# Antibody variants against a MoaD/ThiS family protein

Target, a MoaD/ThiS family protein from Actinomycetes (residues unprefixed): MPHLIVPGSWHNVTSGKVRSELPAANLRELLDTFVRSHPEAGYRLYSPAGELLPYHLFLVDGEQVPRTTPADDVELAPGSRVEIIAPLAGG

Starting Fv and first template (heavy chain H: and light chain L:, each numbered sequentially): VH: QVQLVQSGAEVKKPGASVKVSCKAFGYNFTRSIIHWVRQAPGQGLEWVGWIVILINATNYAQKFQGRVTMTRDTSISTAYMELSRLRSDDTAVYYCARTDIYDDTDMIWGQGTMVTVSS VL: DIQMTQSPSSVSASVGDRVTIACRASESIYDDLNWYQQRPGKAPQLLIYAANNLASGVPSRFSGSGSGTDFTLTINSLQPEDFATYYCQQSYGEQMTFGGGTKLEIK

Modelled complex:
């Protein structure tokens, strides 16, 4: 299963679980699965309309996902490491 | 333990450029996000931009887009902010600040660099 | 850009007082609100992150509250070292913006 690492400041909305293994074939599915497990974290990733917020930085296996690439199009392999980088605390 | 040391004060004429440096000590520079914030005399804080050192990704405040460039040299653990086409209202103290890409709650600030733009 | 409005712009208080500073966002920023303290002649320091979490080393007399558009910084039992300017700052949008600041003066 892919691994998701979220910023340390998110501990308050993930019950302290900043590292997760979640079933997903692509980045969008990974984030959706994460939010189902941690509903209070949803506003950090999605607008009220359900659109992925455009300013998060994602690394997949150490490589930056281009901001113009739809999350649905970012394929994940078994064991892929996905990291969310938040430039400032609280974001 | 962790320290950011900025370059010294600068006096510039309108139309010139300035390049402020921010040297990091006592931490893994590659894991840093460097933020640049300025403060005009007697005024509040204003965000200029940030750079993610690991991937060389930048984001600039709209107001500075086209005039600011943020770079880094990982061999000397130093980040830079260059502001061009200076005008008198660019007179400010320019701060760098650091967060870690994995721990965005631990923020360390440089001492500030005064940039004065006058005719 | 998301505008941040602080009030009051300044406040005078005595040691031991309870002080409250308000910050309002022009649109919902959920809990993506930080507070900074800046003592005279010093760089700013992160005080509170994500609306109500104390940064490392910050005394428990400081607290933050609010969500959405309305936020409050509270200082219980004001100390002489709390004489400073306080800024709120949103990190929800792509463009980070600060409030105008609140200068806390000791009577």
């Amino acid at each position: 299963m892919p691994h998701l690492i979220v910023p340390g400041s998110w501990h308050n909305v993930t019950s302290g679980k900043v590292r997760s293994e979640l079933p997903a074939a692509n980045l969008r599915e990974l984030l959706d699965t994460f939010v189902r497990s941690h509903p209070e974290a949803g506003y950090r990733l999605y607008s009220p309309a359900g659109e992925l917020l455009p300013y998060h930085l994602f690394l997949v296996d150490g490589e930056q996902v281009p901001r113009t690439t739809p999350a649905d199009d970012v394929e994940l392999a078994p064991g892929s490491r996905v990291e969310i980088i938040a430039p400032l605390a609280g974001g | 333990q962790v320290q950011l040391v900025q370059s010294g004060a600068e006096v510039k004429k309108p139309g010139a450029s300035v390049k402020v440096s921010c040297k990091a000590f006592g931490y893994n520079f590659t894991r840093s996000i460097i933020h640049w914030v300025r403060q005009a005399p007697g005024q509040g804080l204003e965000w200029v931009g940030w750079i993610v050192i690991l991937i060389n990704a930048t984001n600039y405040a709209q107001k500075f887009q086209g005039r600011v460039t943020m770079t880094r040299d990982t061999s000397i653990s130093t980040a830079y902010m260059e502001l061009s086409r200076l005008r008198s209202d660019d007179t400010a103290v320019y701060y760098c600040a650091r967060t870690d890409i994995y721990d965005d709650t631990d923020m360390i600030w440089g001492q500030g660099t005064m940039v004065t733009v006058s005719s | 850009d998301i505008q941040m409005t602080q009030s009051p712009s300044s406040v005078s208080a005595s040691v031991g007082d309870r002080v409250t500073i308000a910050c309002r966002a022009s649109e919902s920023i959920y809990d993506d609100l930080n507070w900074y303290q800046q003592r005279p002649g010093k760089a700013p320091q992160l005080l509170i992150y994500a609306a109500n979490n104390l940064a490392s080393g910050v005394p428990s007399r400081f607290s933050g509250s609010g969500s959405g558009t309305d936020f409050t910084l509270t200082i219980n039992s004001l100390q002489p070292e709390d004489f400073a300017t306080y800024y709120c700052q949103q990190s929800y949008g792509e463009q980070m913006t600060f409030g105008g600041g609140t200068k806390l003066e000791i009577k």

All structures and binding effects were predicted rather than measured, and may be mistaken.

## L:p.Tyr49His/L:p.Ser91Tyr

This mutant ranked far worse and could not be placed reliably on the target. In the template, L:Tyr49 hydrogen-bonded to His11, and L:Ser91 to the backbone of Ala89 and Gly91. A tyrosine at L:91 may have crowded that target tail.

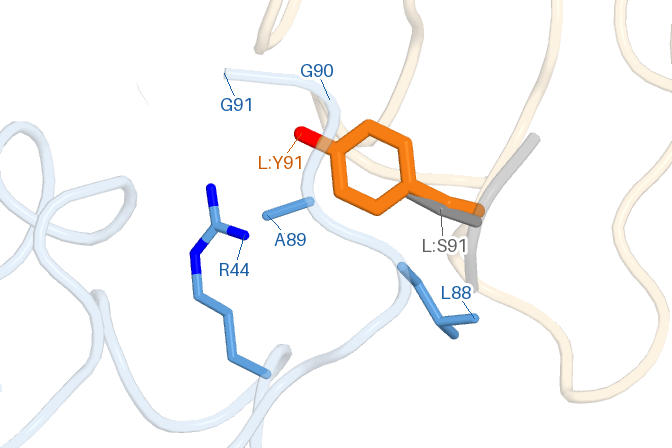
L:p.Ser91Tyr near Arg44 and Leu88 to Gly91, with the old side chain gray, the new one orange and target residues blue. Dashes in these pictures mark polar contacts in a single prediction; only those that persist from model to model count as bonds in the text.

## H:p.Ala57Tyr/H:p.Thr99Leu/H:p.Asp104Ile/H:p.Thr105Tyr

Together these mutations ranked worse, with an uncertain binding mode. H:Thr99 had hydrogen-bonded to the Pro87 backbone, and H:Asp104 to Ser9. Leucine and isoleucine side chains cannot form such bonds, which perhaps contributed.

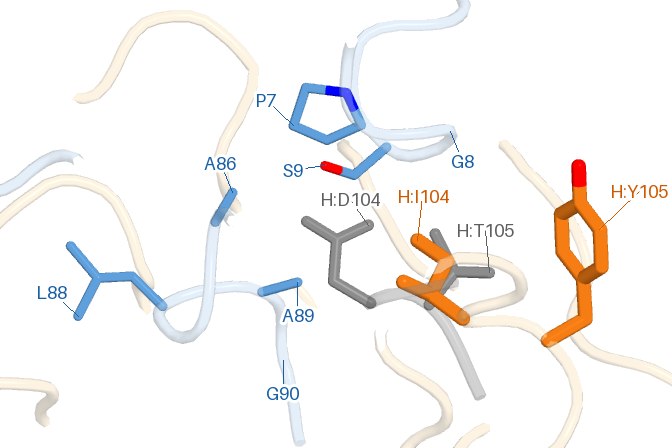
H:p.Asp104Ile/H:p.Thr105Tyr beside Gly8, Ser9, Leu88 and Ala89.

## H:p.Ala57Ser/H:p.Ile101Glu/H:p.Thr105Val/L:p.Ser91Arg

The ranking was far worse, and no dependable complex emerged. H:Ile101 had rested against Ile85, and L:Ser91 against Leu88. Placing charges beside these hydrophobic residues was plausibly costly, although neither mutation was tested alone.

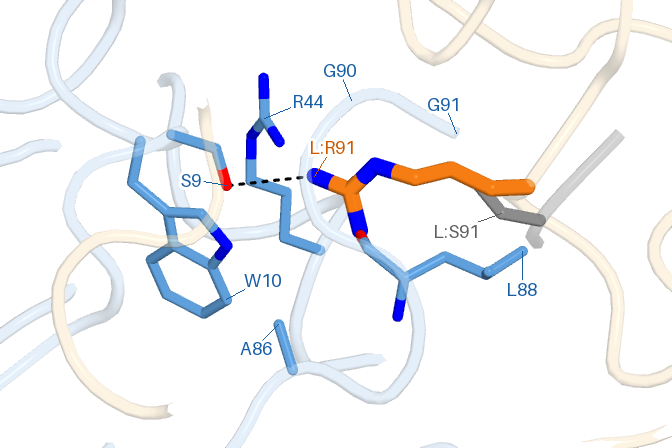
L:p.Ser91Arg with Arg44, Leu88, Gly90 and Gly91.

## H:p.Thr105Ser/L:p.Asn34Ser

This pair ranked worse, leaving the new contacts unresolved. H:Thr105 had touched Ser9, while L:Asn34 hydrogen-bonded to the Ala89 backbone. The smaller serines may have maintained those contacts less well.

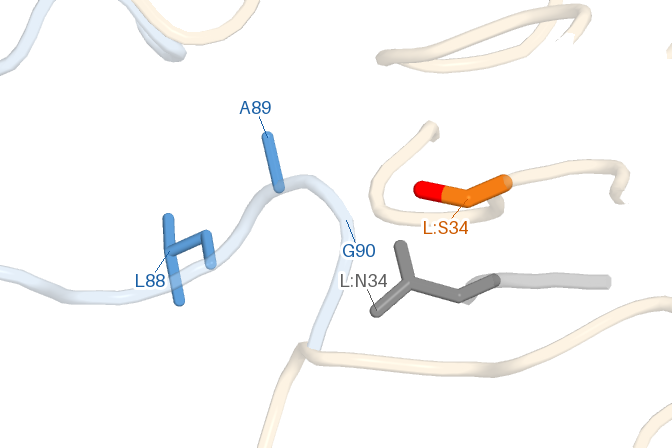
L:p.Asn34Ser near Leu88, Ala89 and Gly90.

## L:p.Tyr30Arg/L:p.Gly93Ser

The mutant ranked about level with the template and was not kept. L:Arg30 replaced ring packing against Tyr43 with hydrogen bonds to the Tyr43 and Tyr46 backbones, while L:93 still only grazed Tyr55. Elsewhere, gains such as H:Val52 meeting Leu57 apparently offset losses such as the bond from L:Asp31 to Tyr43.

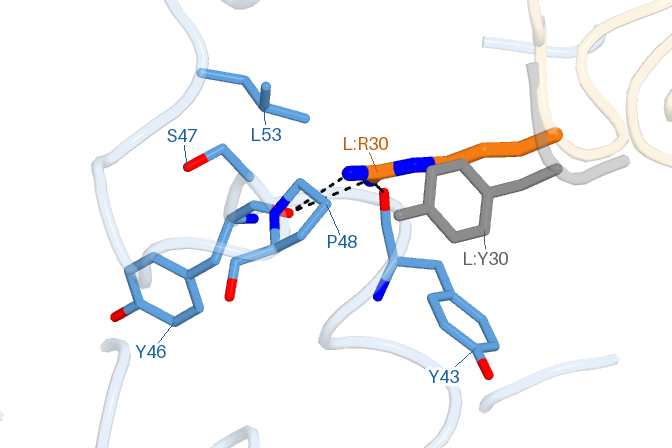
L:p.Tyr30Arg beside Tyr43 and Tyr46.

## L:p.Ser91Gly

Glycine left the ranking essentially unchanged, so the template stayed. Serine's packing against Leu88 and its hydrogen bonds to the Ala89 and Gly91 backbones disappeared. This suggested that being small mattered more here than forming those bonds.

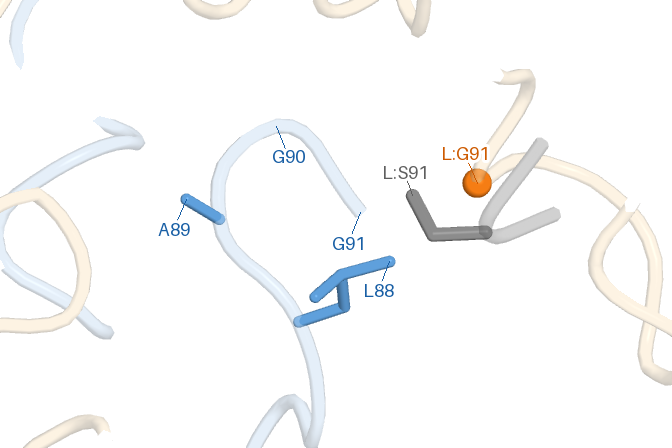
L:p.Ser91Gly alongside Leu88 to Gly91.

## H:p.Leu54Ile/H:p.Thr105Ser

These conservative mutations ranked far worse and gave no trustworthy arrangement. H:Leu54 had only brushed Leu59, and H:Thr105 had leaned on Ser9. Such modest contacts did not explain so large a drop.

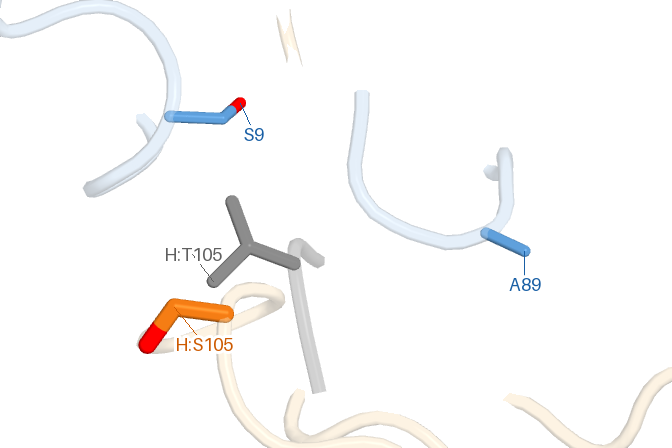
H:p.Thr105Ser with Ser9 and Ala89.

## H:p.Tyr102Ile

This single mutation in CDR-H3 ranked far better, and the mutant became the template. Tyrosine had lain against Glu83 and hydrogen-bonded to it. Isoleucine kept the main-chain bond to Gly8 but settled against Ile5 and Val6, suggesting that a compact aliphatic group suited this hydrophobic patch.

Glu83 instead formed a salt bridge with H:Arg31, and H:Asp104 gained a bond to the Gly8 backbone. The improvement came despite H:His35 and H:Thr99 losing their bonds to Pro87.

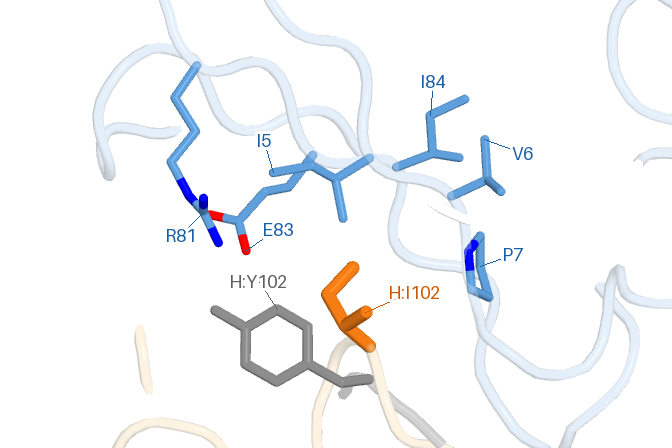
H:p.Tyr102Ile among Ile5, Val6, Pro7 and Glu83.

## H:p.Asp104Gly/L:p.Asp31Glu

Against the new template, this mutant ranked far worse. H:Gly104 lost aspartate's hydrogen bonds to Gly8 and Ser9, and nearby H:Ile102 came away from Ile5 and Val6. L:Glu31 kept the Tyr43 bond but lost the Asn12 bond and the Arg44 salt bridge, despite retaining its charge. Either mutation could have been responsible.

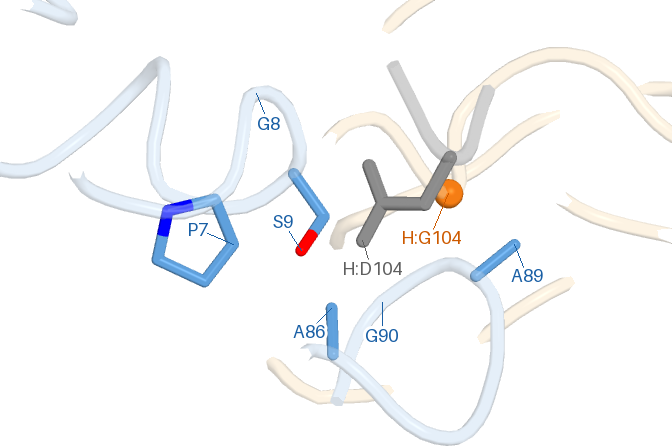
H:p.Asp104Gly near Gly8, Ser9 and Ala89.

## H:p.Ile33Met/H:p.Val52Leu/H:p.Leu54Thr/H:p.Asp104Gly

The combination ranked far worse, and its placement was uncertain. It again removed the carboxylate that engaged the Gly8–Ser9 loop. It also reshaped H:Ile33 and H:Val52, which had contacted Pro87 and Ile85 respectively, so the cause remained open.

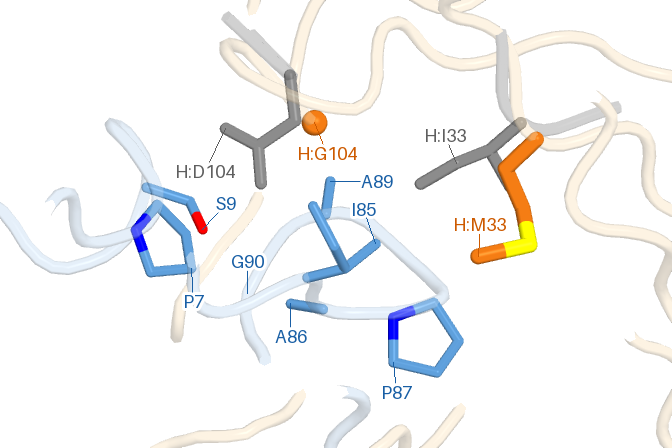
H:p.Asp104Gly/H:p.Ile33Met with Ser9, Ile85 and Pro87.

## H:p.Arg31Lys/L:p.Asp32Leu

This mutant ranked better and was carried forward. H:Lys31 gave up the salt bridge to Glu83, while L:Leu32 exchanged the one to Arg44 for packing against Tyr43 and Arg44. L:Tyr49 also regained its His11 bond. Added nonpolar contact may have outweighed the lost charge pairs, but the mutations were not separated.

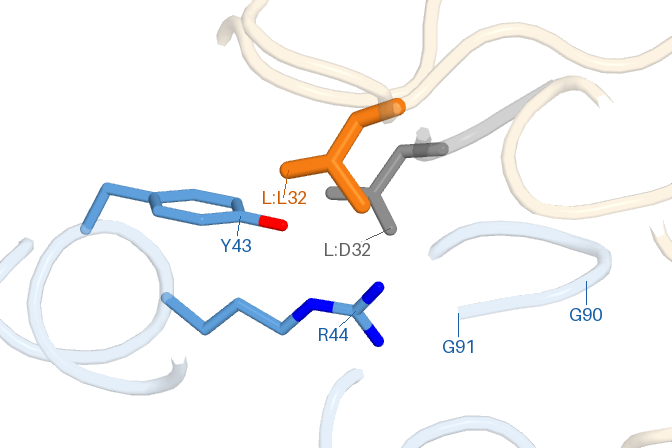
L:p.Asp32Leu beside Tyr43 and Arg44.

## L:p.Ser91Gly/L:p.Gln95Ser

The ranking hardly moved, and the template was retained. L:Gly91 only skimmed Leu88, where serine had sat more snugly, and L:Tyr92 lost its backbone bond to Tyr55. Neither residue at L:95 consistently reached the target.

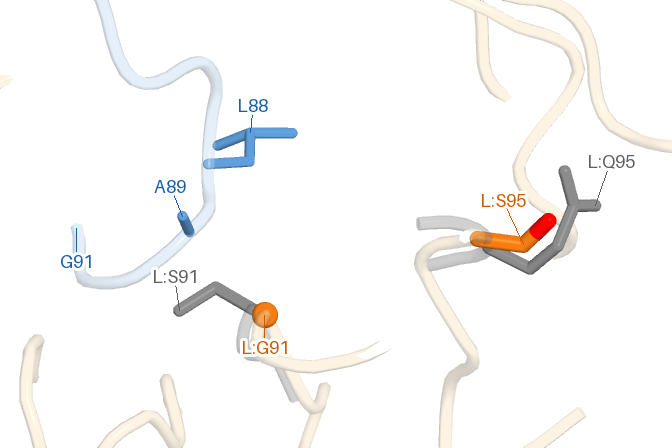
L:p.Ser91Gly/L:p.Gln95Ser near Leu88, Ala89 and Gly91.

## H:p.Ile33Val/L:p.Asp31Asn/L:p.Leu32Asp/L:p.Tyr92Arg

These mutations ranked far worse. Neutral L:Asn31 lost the Arg44 salt bridge and the Tyr43 contacts, and the shorter H:Val33 kept Pro87 but no longer reached Ile85. L:Asp32 traded leucine's packing for its own Arg44 salt bridge, and L:Arg92 engaged Tyr43, apparently without compensating.

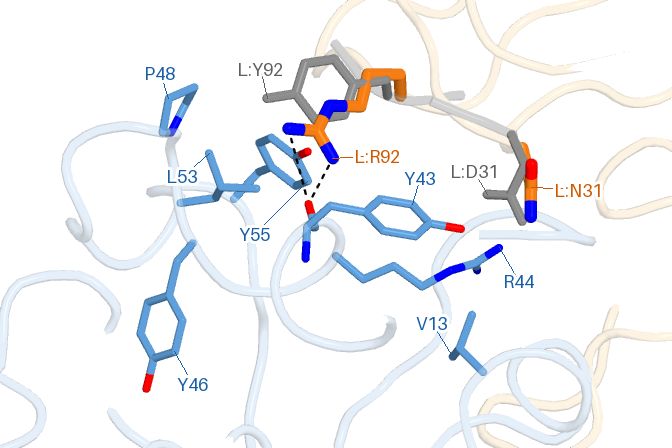
L:p.Tyr92Arg/L:p.Asp31Asn with Tyr43, Arg44 and Tyr55.

## L:p.Leu32Asp/L:p.Gln95Ser

A far worse ranking followed this pair. L:Asp32 paired with Arg44 and touched Ala89, but neither it nor L:Asp31 lay against Tyr43, and L:Tyr49 lost its His11 bond. Because L:Ser95 made no lasting contact, losing leucine seemed the likelier cause in this background.

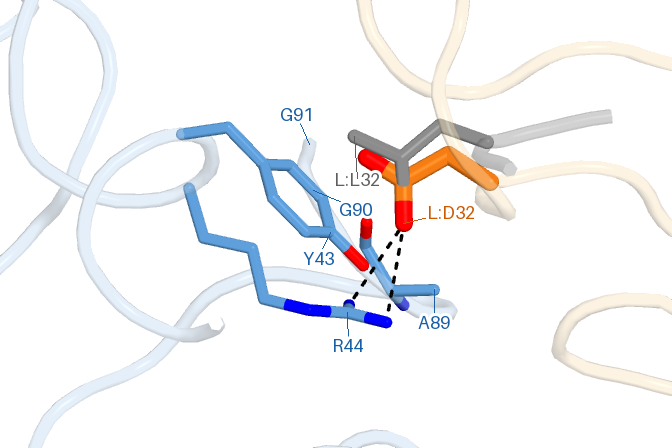
L:p.Leu32Asp near Tyr43, Arg44 and Ala89.

## H:p.Leu54Lys/L:p.Leu32Asp/L:p.Ser91Gly/L:p.Gln95Ser

This mutant ranked better and became the template. L:Asp32 again swapped packing for the Arg44 salt bridge, while H:Lys54, L:Gly91 and L:Ser95 made only glancing contacts. The gains lay elsewhere: H:Trp47 and H:Trp50 closed against Leu88, and H:His35 hydrogen-bonded to the Pro87 backbone.

Only H:Lys54 and L:Gly91 distinguished this mutant from the preceding one. Glycine may have let Leu88 settle toward the tryptophans, but it had brought no benefit in other backgrounds, so any such effect depended on the accompanying mutations.

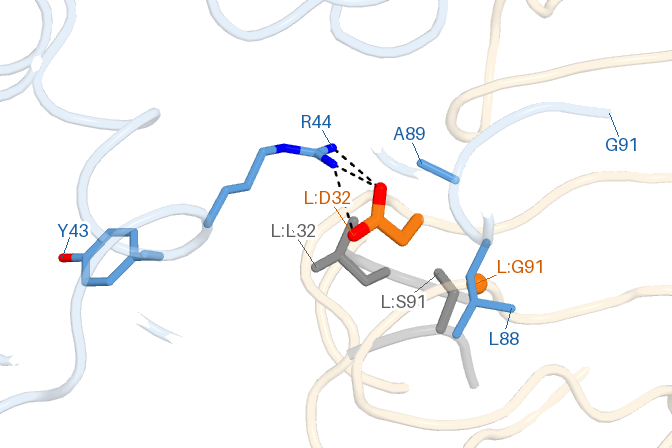
L:p.Leu32Asp/L:p.Ser91Gly with Tyr43, Arg44 and Leu88.

## H:p.Thr99Val/H:p.Ile102Tyr

The pair ranked worse and was set aside. H:99 remained in marginal contact with Gly91. H:Tyr102 kept the Gly8 bond and gained one to Glu83, but lost isoleucine's contact with Ile5. H:Lys54 acquired a salt bridge to Glu83 as L:Asp32 lost its own to Arg44. The result agreed with the earlier preference for isoleucine, though valine may have contributed.

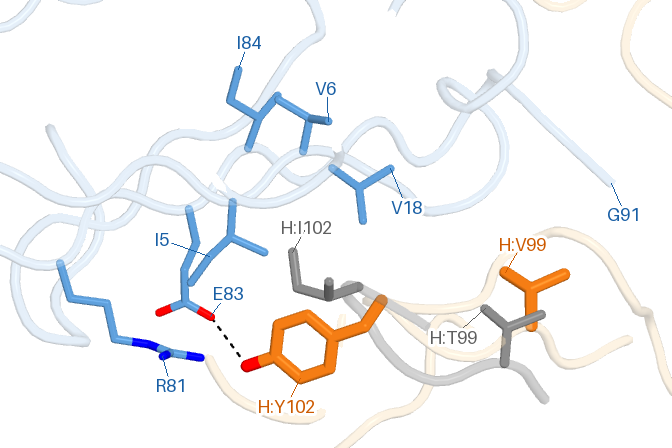
H:p.Ile102Tyr/H:p.Thr99Val near Ile5, Glu83 and Gly91.

## The final design

The best design carried H:p.Arg31Lys/H:p.Leu54Lys/H:p.Tyr102Ile/L:p.Ser91Gly/L:p.Gln95Ser. It ranked far better than the start, with a confidently predicted interface.

Final sequence: VH: QVQLVQSGAEVKKPGASVKVSCKAFGYNFTKSIIHWVRQAPGQGLEWVGWIVIKINATNYAQKFQGRVTMTRDTSISTAYMELSRLRSDDTAVYYCARTDIIDDTDMIWGQGTMVTVSS VL: DIQMTQSPSSVSASVGDRVTIACRASESIYDDLNWYQQRPGKAPQLLIYAANNLASGVPSRFSGSGSGTDFTLTINSLQPEDFATYYCQQGYGESMTFGGGTKLEIK

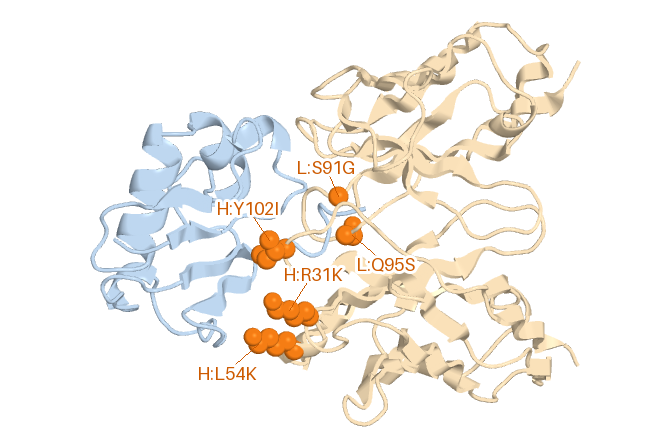
The whole final complex, with the target pale blue, the binder pale orange and side chains differing from the start as orange spheres.

## What this target wanted from a binder

The predictions most clearly favored aliphatic isoleucine over tyrosine at H:102, against Ile5, with its backbone bonded to Gly8. Other hydrophobic side chains carried much of the final interface: H:Ile101 against Ile85, H:Ile33 against Pro87, and H:Trp47, H:Trp50 and L:Met96 around Leu88.

The favored polar anchors were short carboxylates, H:Asp104 at Gly8 and Ser9 and L:Asp31 at Arg44. Every mutant replacing either of them, H:Ile33 or H:Thr105 ranked worse, although always with other mutations present. At L:32, both leucine and aspartate appeared in improved designs, and the preference depended on context.

The predictions also favored keeping L:91 small, as serine or glycine, beside the target's tail. On the evidence of combined mutants, they argued against bulk there, a charge at H:101, and removing the carboxylate from H:104.